Engineer: What is the target, and where does the binder sit on it? These are the sequences.

Target: MKDEYELYLQNSDSVTVSEMKLKDLKNLIATGESSFLEFKHKVASPEKIAKEMVAFANTNGGRILIGVDDNGDIVGIESYYEEEFWLRQAAEDVCVPALNINIEMVHAGKKDVMIVEIPESENKPIAVKGDSKRSVYIRQNDENIIATDDRVEILKNKTSATGVTFEYGEREQQLFRFLNEYGDITIERFSIISNITTYRAERILVDMASAGVLDTYEQKGVVHYTFSHKNS

Starting nanobody: DVQLVESGGGLVQAGGSLRLSCAASGFTLSDYAMYWGRQAPGKGREWVSGITRKSSYKAYASSVKGRFTISRDNAKNTLYLQMNNLKPEDTALYYCARYGIDYDDGEHYWGQGTQVTVSS

Predicted starting complex, target first:
Amino acid sequence: MKDEYELYLQNSDSVTVSEMKLKDLKNLIATGESSFLEFKHKVASPEKIAKEMVAFANTNGGRILIGVDDNGDIVGIESYYEEEFWLRQAAEDVCVPALNINIEMVHAGKKDVMIVEIPESENKPIAVKGDSKRSVYIRQNDENIIATDDRVEILKNKTSATGVTFEYGEREQQLFRFLNEYGDITIERFSIISNITTYRAERILVDMASAGVLDTYEQKGVVHYTFSHKNS
Amino acid sequence: DVQLVESGGGLVQAGGSLRLSCAASGFTLSDYAMYWGRQAPGKGREWVSGITRKSSYKAYASSVKGRFTISRDNAKNTLYLQMNNLKPEDTALYYCARYGIDYDDGEHYWGQGTQVTVSS
Repeated sequence: MKDEYELYLQNSDSVTVSEMKLKDLKNLIATGESSFLEFKHKVASPEKIAKEMVAFANTNGGRILIGVDDNGDIVGIESYYEEEFWLRQAAEDVCVPALNINIEMVHAGKKDVMIVEIPESENKPIAVKGDSKRSVYIRQNDENIIATDDRVEILKNKTSATGVTFEYGEREQQLFRFLNEYGDITIERFSIISNITTYRAERILVDMASAGVLDTYEQKGVVHYTFSHKNS
Repeated sequence: DVQLVESGGGLVQAGGSLRLSCAASGFTLSDYAMYWGRQAPGKGREWVSGITRKSSYKAYASSVKGRFTISRDNAKNTLYLQMNNLKPEDTALYYCARYGIDYDDGEHYWGQGTQVTVSS
């Protein structure tokens, strides 16, 4: 009789076998959770896993390893069909708009791992569907955080067909000098150093982030702007 | 209150067929993904088949694929499991379930179940 893993692969039209060998998987796990990688023992609920999917899709994409615990131990998958079902439910019905995900299997001895690949979305922002409110999550380091209104606007502008432009004048030069020296800035700090309203400071920072010149992160509920790693 | 009531179980000879029903109340069935599970005597729960909210995706455990068909009737707020070519190893308590909402602990609602016994 074929084992459950082989039967699952024969009967699934939507899951592939990864070319990754056990050694490669262990090396990946050893890098730890990050802005691109998350470990899950199993899918706890479609809403919970959707937060992970949305956060990756809104940021730079990422992978979720199902069958790996918080310590990085390969614990395996107990029910392949159930795990895939909940992953598909999360991507198709809980994420708004729906996400396309890729699921690959890694055979790790007698314990299998499911790699869920979430591409960066072209249709940002992506939200988690709720009873009364849709929440937008983004990935910061190894955590998922709720996006502020400014971050949501940046996501919308990044996916706009017309793009976003900005002027490069004296205030933008002051901003770049500050960022070169101090690494990051807030709307309030930029308003102060450039002697402009917080509204104008916000518009300049949001436009530059939307154009890909700046990235954002949050600390204690305050949005910080820094040079983009992709452009700086 | 969310309530799920299974029916249609019984005693059947191997090779026979049964159709299980799951009447839902307290919620609109078509707004949720639904699934069937079973528990054989002395064994843990086994996930059997699921259907997504829009019925865009149906899934089956390998042990039942090709023999069982999940479906729903929105007008009757009812979930079905058509079971064909039944085998003695299909003997179990069958229950329908709905996933829980809003909490990270993975809670699910399920019914009391309906017994299916397949004689050899």

Analyst: The target is a bacterial Schlafen AlbA-2 domain-containing protein, possibly just one domain of it. The site centers on a helix bearing Tyr81, Phe85 and Trp86 among charged and polar residues, with the stretches around Pro46 and Lys129 nearby. Numbering is sequential along each chain, not by an antibody scheme. All structures and binding effects here are computed, and none has been tested experimentally.

Engineer: Does Tyr99Trp, in the binder's CDR3, make it bind more tightly or more loosely?

Analyst: Neither; it is predicted to bind about as well. Both rings rest on the target's Pro46 and Trp86, and tryptophan trades Glu47 for Gln89 and Val94. The exchange seems even, and Tyr99 stays.

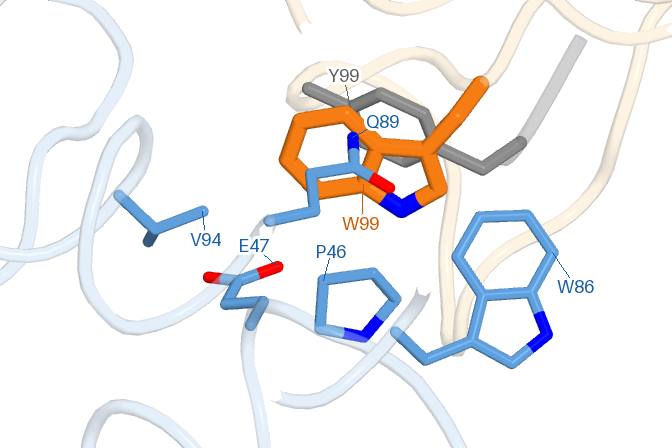
Tyr99Trp, with the old side chain gray, the new one orange, and target Pro46, Glu47, Trp86, Gln89 and Val94 blue. Only one of the repeated predictions is pictured each time, with dashes for its possible hydrogen bonds; some don't hold up in repeat predictions, and the text doesn't count them.

Engineer: Would Tyr35Asp+Lys54Tyr lose grip on the target?

Analyst: Yes, its predicted grip loosens greatly, and no reliable pose emerges. The binder's Tyr35, in CDR1, lies against target Trp86, while its Lys54, in CDR2, only grazes target Asp93. Putting a short, charged side chain beside tryptophan may be costly, but this step cannot separate the substitutions. Neither is kept.

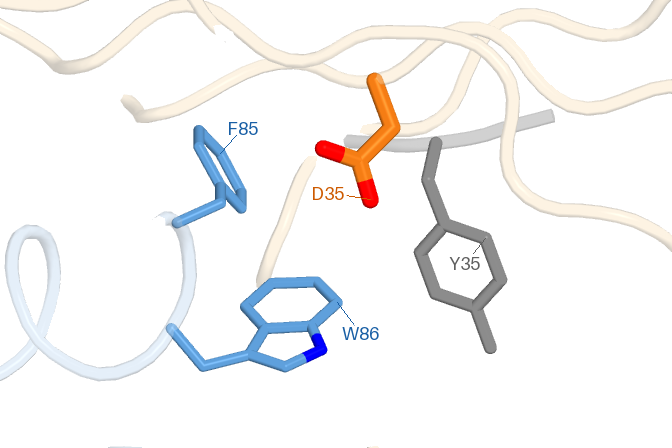
Tyr35Asp beside target Phe85 and Trp86.

Engineer: Would the binder bind better or worse after Tyr57Val?

Analyst: Far worse, by prediction. This CDR2 tyrosine hydrogen-bonds to the target's Glu84 and leans on Phe85 and Arg88. Valine has neither the hydroxyl nor the reach, which may be why the variant finds no convincing placement. Tyr57 stays.

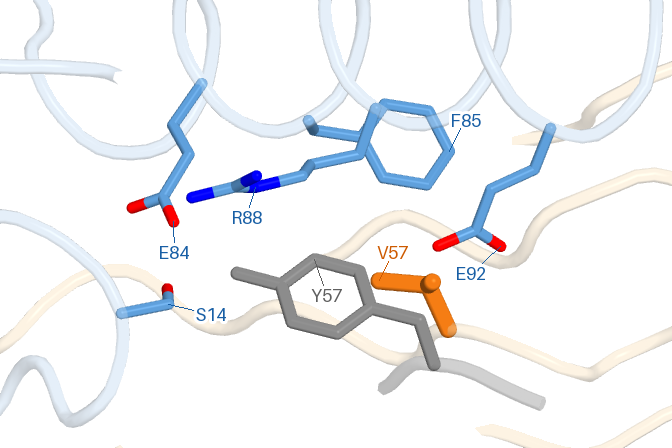
Tyr57Val near target Glu84, Phe85 and Arg88.

Engineer: Is Leu29Phe+Thr52Leu a stronger or weaker binder than the starting design?

Analyst: Stronger, as modeled. Position 29, in CDR1, has no lasting target contact either way. In CDR2, Thr52 only brushes the target, whereas leucine settles against its Phe85, Gln89, Glu92 and Asp93, plausibly filling a gap along the helix. Binder Tyr32 also gains a hydrogen bond to target Asp131, and binder Asp105 a salt bridge to target Lys48. This step alone cannot divide the credit, and both substitutions enter the best design so far.

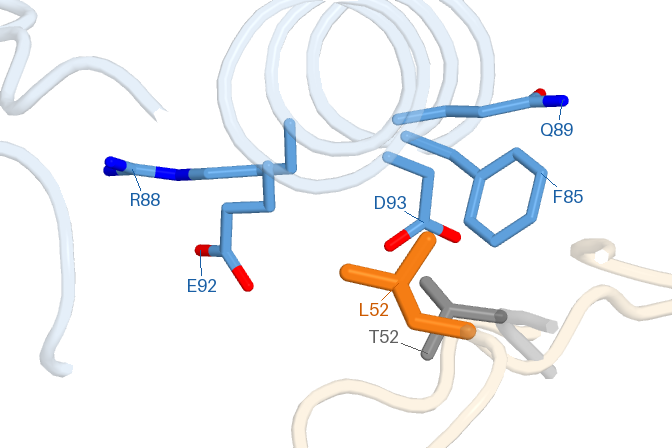
Thr52Leu among target Phe85, Arg88, Gln89, Glu92 and Asp93.

Engineer: If we swap in Gly50Ile, does the binder hold on any differently?

Analyst: Yes, it is expected to lose much of its hold. Gly50, in CDR2, sits just within reach of target Phe85, and the isoleucine variant has no dependable pose. There is probably no room for a bulky side chain, so glycine remains.

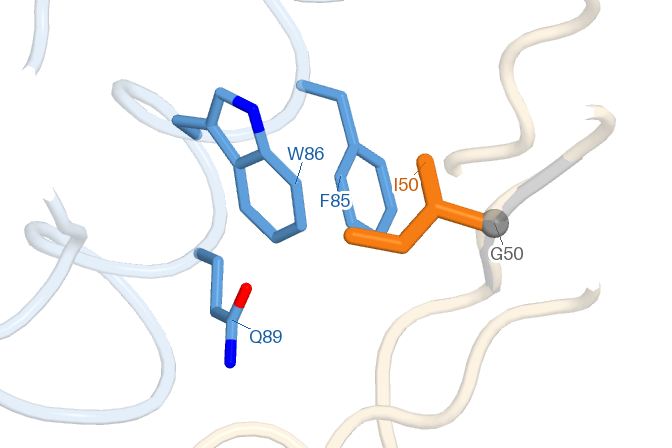
Gly50Ile, laid onto the earlier design's pose, with target Phe85, Trp86 and Gln89.

Engineer: How would you tag Ile101Arg: better, worse or tie?

Analyst: Better, in the prediction, and it is carried forward. This CDR3 position gives up its contact with target Glu47 and brings a positive charge near the target's Lys129, normally an unfavorable pairing. Binder Tyr103 gains a backbone hydrogen bond to Glu47, while the salt bridge from binder Asp105 disappears. These contacts do not clearly explain the gain.

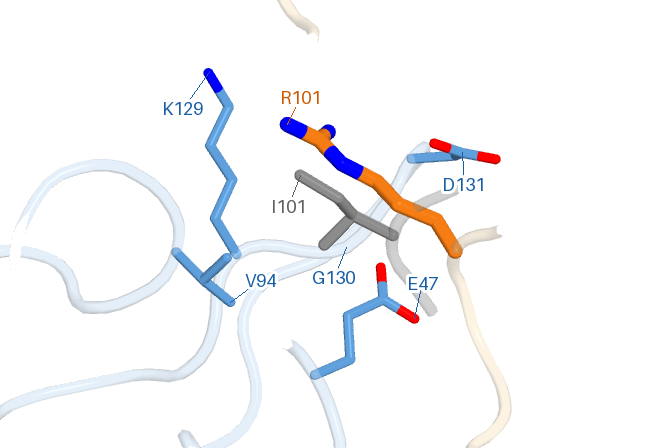
Ile101Arg with target Glu47, Lys129, Gly130 and Asp131.

Engineer: Does Leu52Thr+Tyr57Val bind more tightly or more loosely than the best design so far?

Analyst: Far more loosely, as computed, with no trustworthy pose. The pair shortens two binder side chains that cover the target helix from Glu84 to Asp93, both touching Phe85. Tyr57Val is already damaging alone in the starting design, so the share due to Leu52Thr is unclear. Both are dropped.

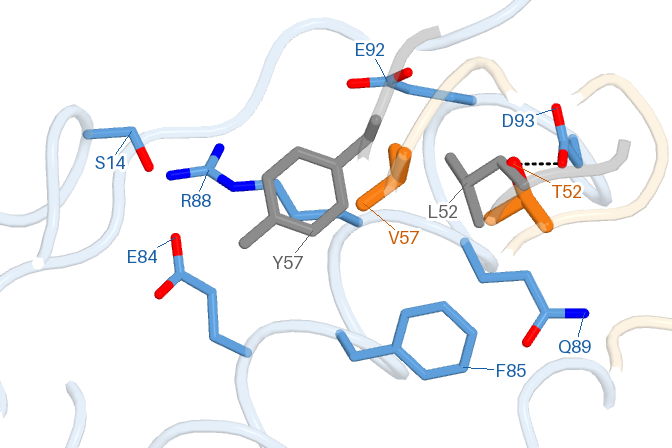
Leu52Thr+Tyr57Val facing target Glu84, Phe85, Arg88, Gln89, Glu92 and Asp93.

Engineer: Would Tyr99Phe loosen the grip?

Analyst: No, the predicted grip stays about the same. Without its hydroxyl, the ring keeps the target's Pro46 and exchanges Trp86 for Gln89. Binder Asp102 leaves the like-charged target Asp131 for a salt bridge with target Lys51, without net benefit. The hydroxyl appears dispensable, but the design keeps Tyr99.

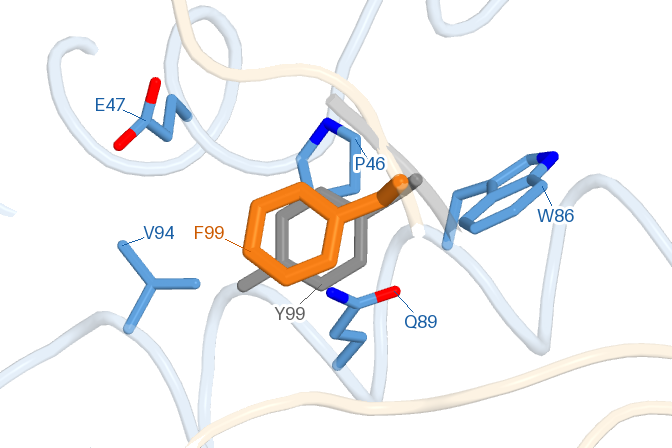
Tyr99Phe near target Pro46, Trp86 and Gln89.

Engineer: Is binding better or worse after Tyr103Ser?

Analyst: Better, by prediction, so serine joins the best design so far. Tyr103, in CDR3, makes a backbone hydrogen bond to target Glu47, while serine has no persistent target contact. The contacts do not account for the improvement; perhaps a small side chain lets the loop settle more easily.

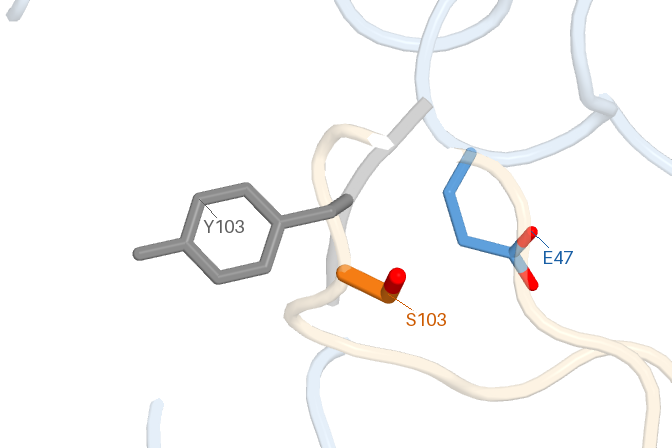
Tyr103Ser beside target Glu47.

Engineer: Is Leu52Thr on its own stronger or weaker?

Analyst: Much weaker, as modeled. Leucine now spans the target's Phe85, Arg88, Gln89, Glu92 and Asp93, but threonine reaches only Phe85. The binder shifts, losing the hydrogen bond from its Tyr32 to target Asp131 and the backbone hydrogen bond between its Arg53 and target Asp93. This isolates the value of Leu52, which seems to steady the wider interface and is retained.

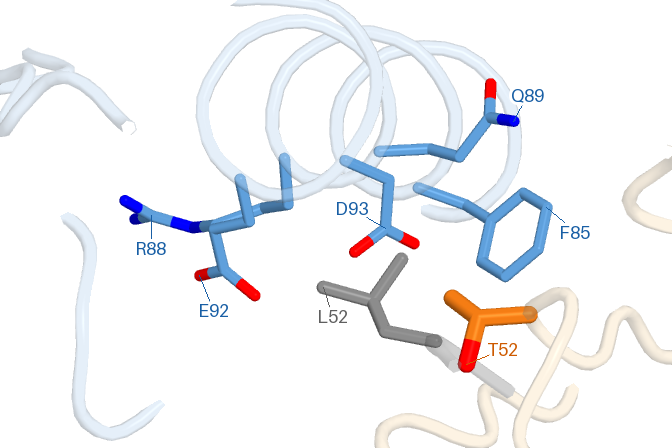
Leu52Thr among target Phe85, Arg88, Gln89, Glu92 and Asp93.

Engineer: With Tyr99Val, does the binder hold on any differently?

Analyst: Not really; the expected hold is similar. Valine still meets the target's Pro46 and Trp86, though not Ser45, and binder His108 comes against Trp86, perhaps compensating. An aromatic ring seems optional here. The best design so far is unchanged.

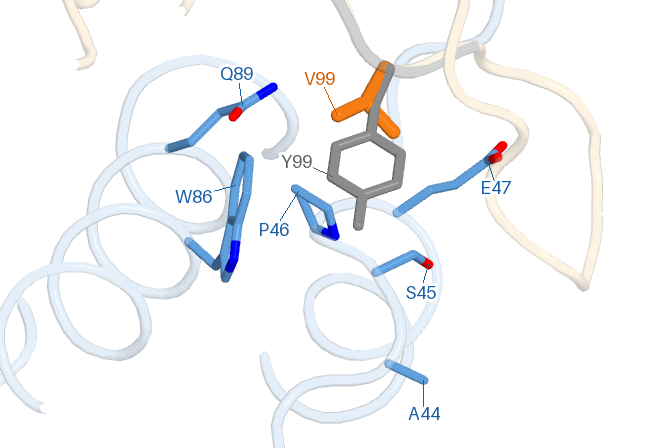
Tyr99Val near target Ser45, Pro46 and Trp86.

Engineer: Better, worse or tie for Leu52His?

Analyst: Worse, by a large predicted margin. Histidine hydrogen-bonds to the target backbone at Phe85 and Gln89 but no longer covers Glu92 and Asp93. As with threonine, the hydrogen bonds of binder Tyr32 and Arg53 vanish, and binder Trp47 leaves target Trp86. New polar contacts, including a salt bridge from binder Arg101 to target Glu47, apparently cannot replace leucine's nonpolar fit. Leu52 stays.

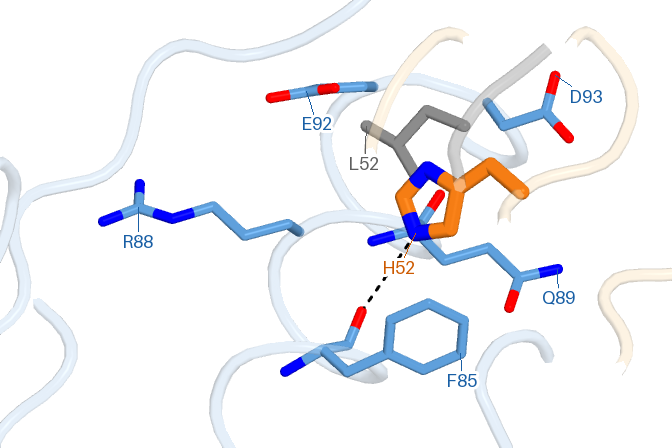
Leu52His among target Phe85, Arg88, Gln89, Glu92 and Asp93.

Engineer: Does Tyr99Ile bind more tightly or more loosely?

Analyst: More loosely, the prediction says, so it is set aside. Like valine, isoleucine keeps the target's Pro46 and Trp86 and loses Ser45, so its own contacts do not explain the difference. Binder Arg101 and Asp102 both come off target Gly130, which suggests a disturbed CDR3 loop.

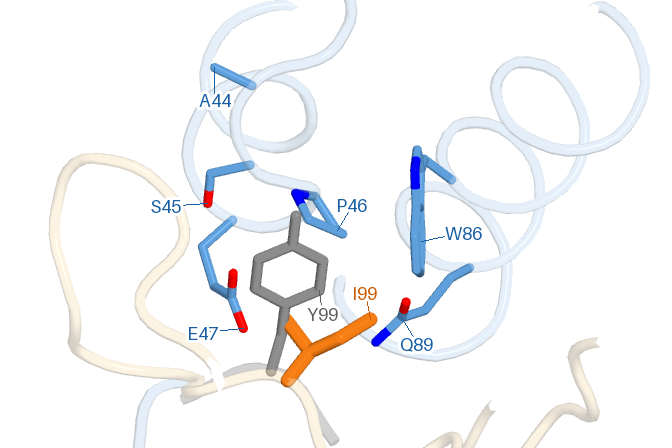
Tyr99Ile near target Ser45, Pro46 and Trp86.

Engineer: Would Tyr99Pro lose grip?

Analyst: Yes, its modeled grip loosens. Proline keeps only target Trp86. Binder Arg101 and Asp102 again leave target Gly130, and Arg101 also stops resting on target Lys129. Proline's constrained backbone may redirect the loop, and although binder His108 reaches Trp86, that seems insufficient. Tyr99 remains.

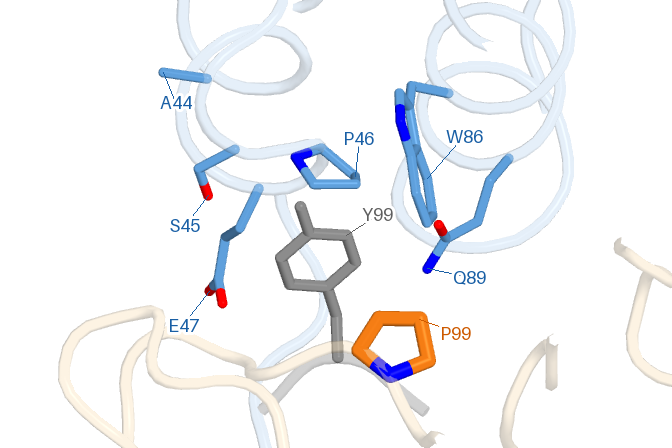
Tyr99Pro near target Ser45, Pro46 and Trp86.

Engineer: Would binding be better or worse after Tyr35Ile?

Analyst: Far worse, as computed. Isoleucine still touches the target's Trp86 and even adds Phe85, but binder Tyr32, Trp47 and Arg101 lose their contacts with target Asp131, Trp86 and Gly130, respectively. The flat tyrosine ring may support its neighbors in a way a branched side chain cannot, and it is kept.

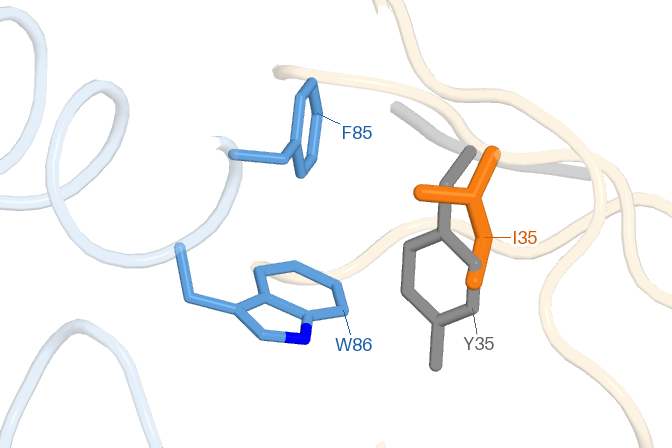
Tyr35Ile beside target Phe85 and Trp86.

Engineer: Is Gly106Asn stronger or weaker than the best design so far?

Analyst: Neither; it is predicted to be about on par. Gly106, in CDR3, only skims the target's Ser45, while asparagine contacts and hydrogen-bonds to both Ser45 and Lys48. Those bonds may merely replace bonds to water. The substitution is not adopted.

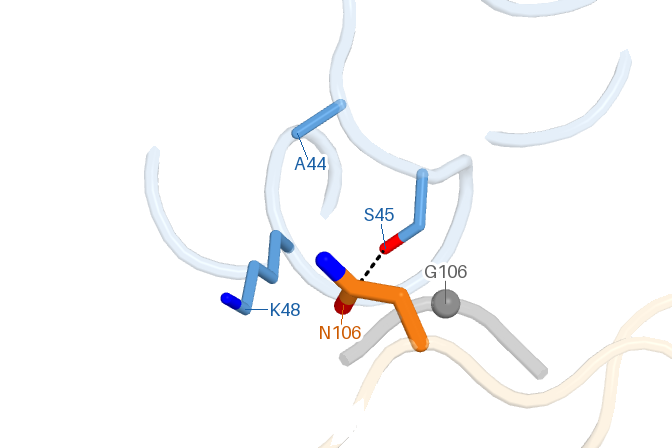
Gly106Asn with target Ala44, Ser45 and Lys48.

Engineer: Which design is best overall?

Analyst: The one carrying Leu29Phe+Thr52Leu+Ile101Arg+Tyr103Ser. It is predicted to bind far better than the start, with moderate confidence in its modeled interface.

Final sequence: DVQLVESGGGLVQAGGSLRLSCAASGFTFSDYAMYWGRQAPGKGREWVSGILRKSSYKAYASSVKGRFTISRDNAKNTLYLQMNNLKPEDTALYYCARYGRDSDDGEHYWGQGTQVTVSS

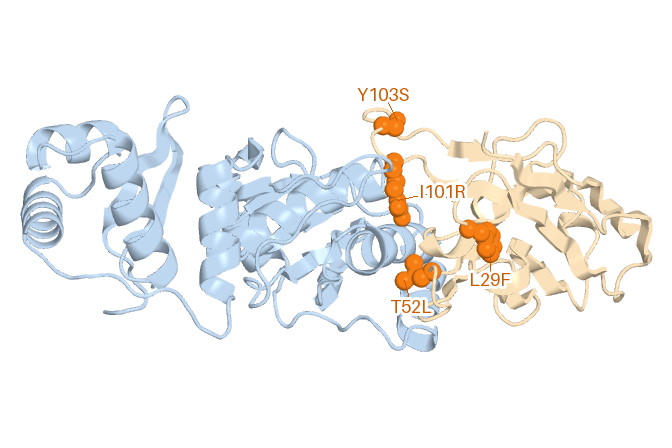
The whole final complex, with the target pale blue, the binder pale orange and the side chains that differ from the start as orange spheres.

Engineer: So what does this target want from a binder?

Analyst: The predictions favor close coverage of the helix around its Phe85 and Trp86. On the binder, that means a nonpolar leucine at 52, tyrosines at 35 and 57, and a space-saving glycine at 50. Binder Trp47 adds aromatic packing, while binder Arg53 pairs with target Asp93 and binder Tyr32 with target Asp131, though no step varies those residues. In CDR3, the predictions prefer arginine at 101 and serine at 103, for unclear reasons, and position 99 accepts tyrosine, tryptophan, phenylalanine or valine. They argue against isoleucine or proline at 99, threonine or histidine at 52, bulk at 50, and removing the rings at 35 or 57. Extra hydrogen bonds alone do not ensure a predicted gain, especially when they come at the expense of packing on the helix.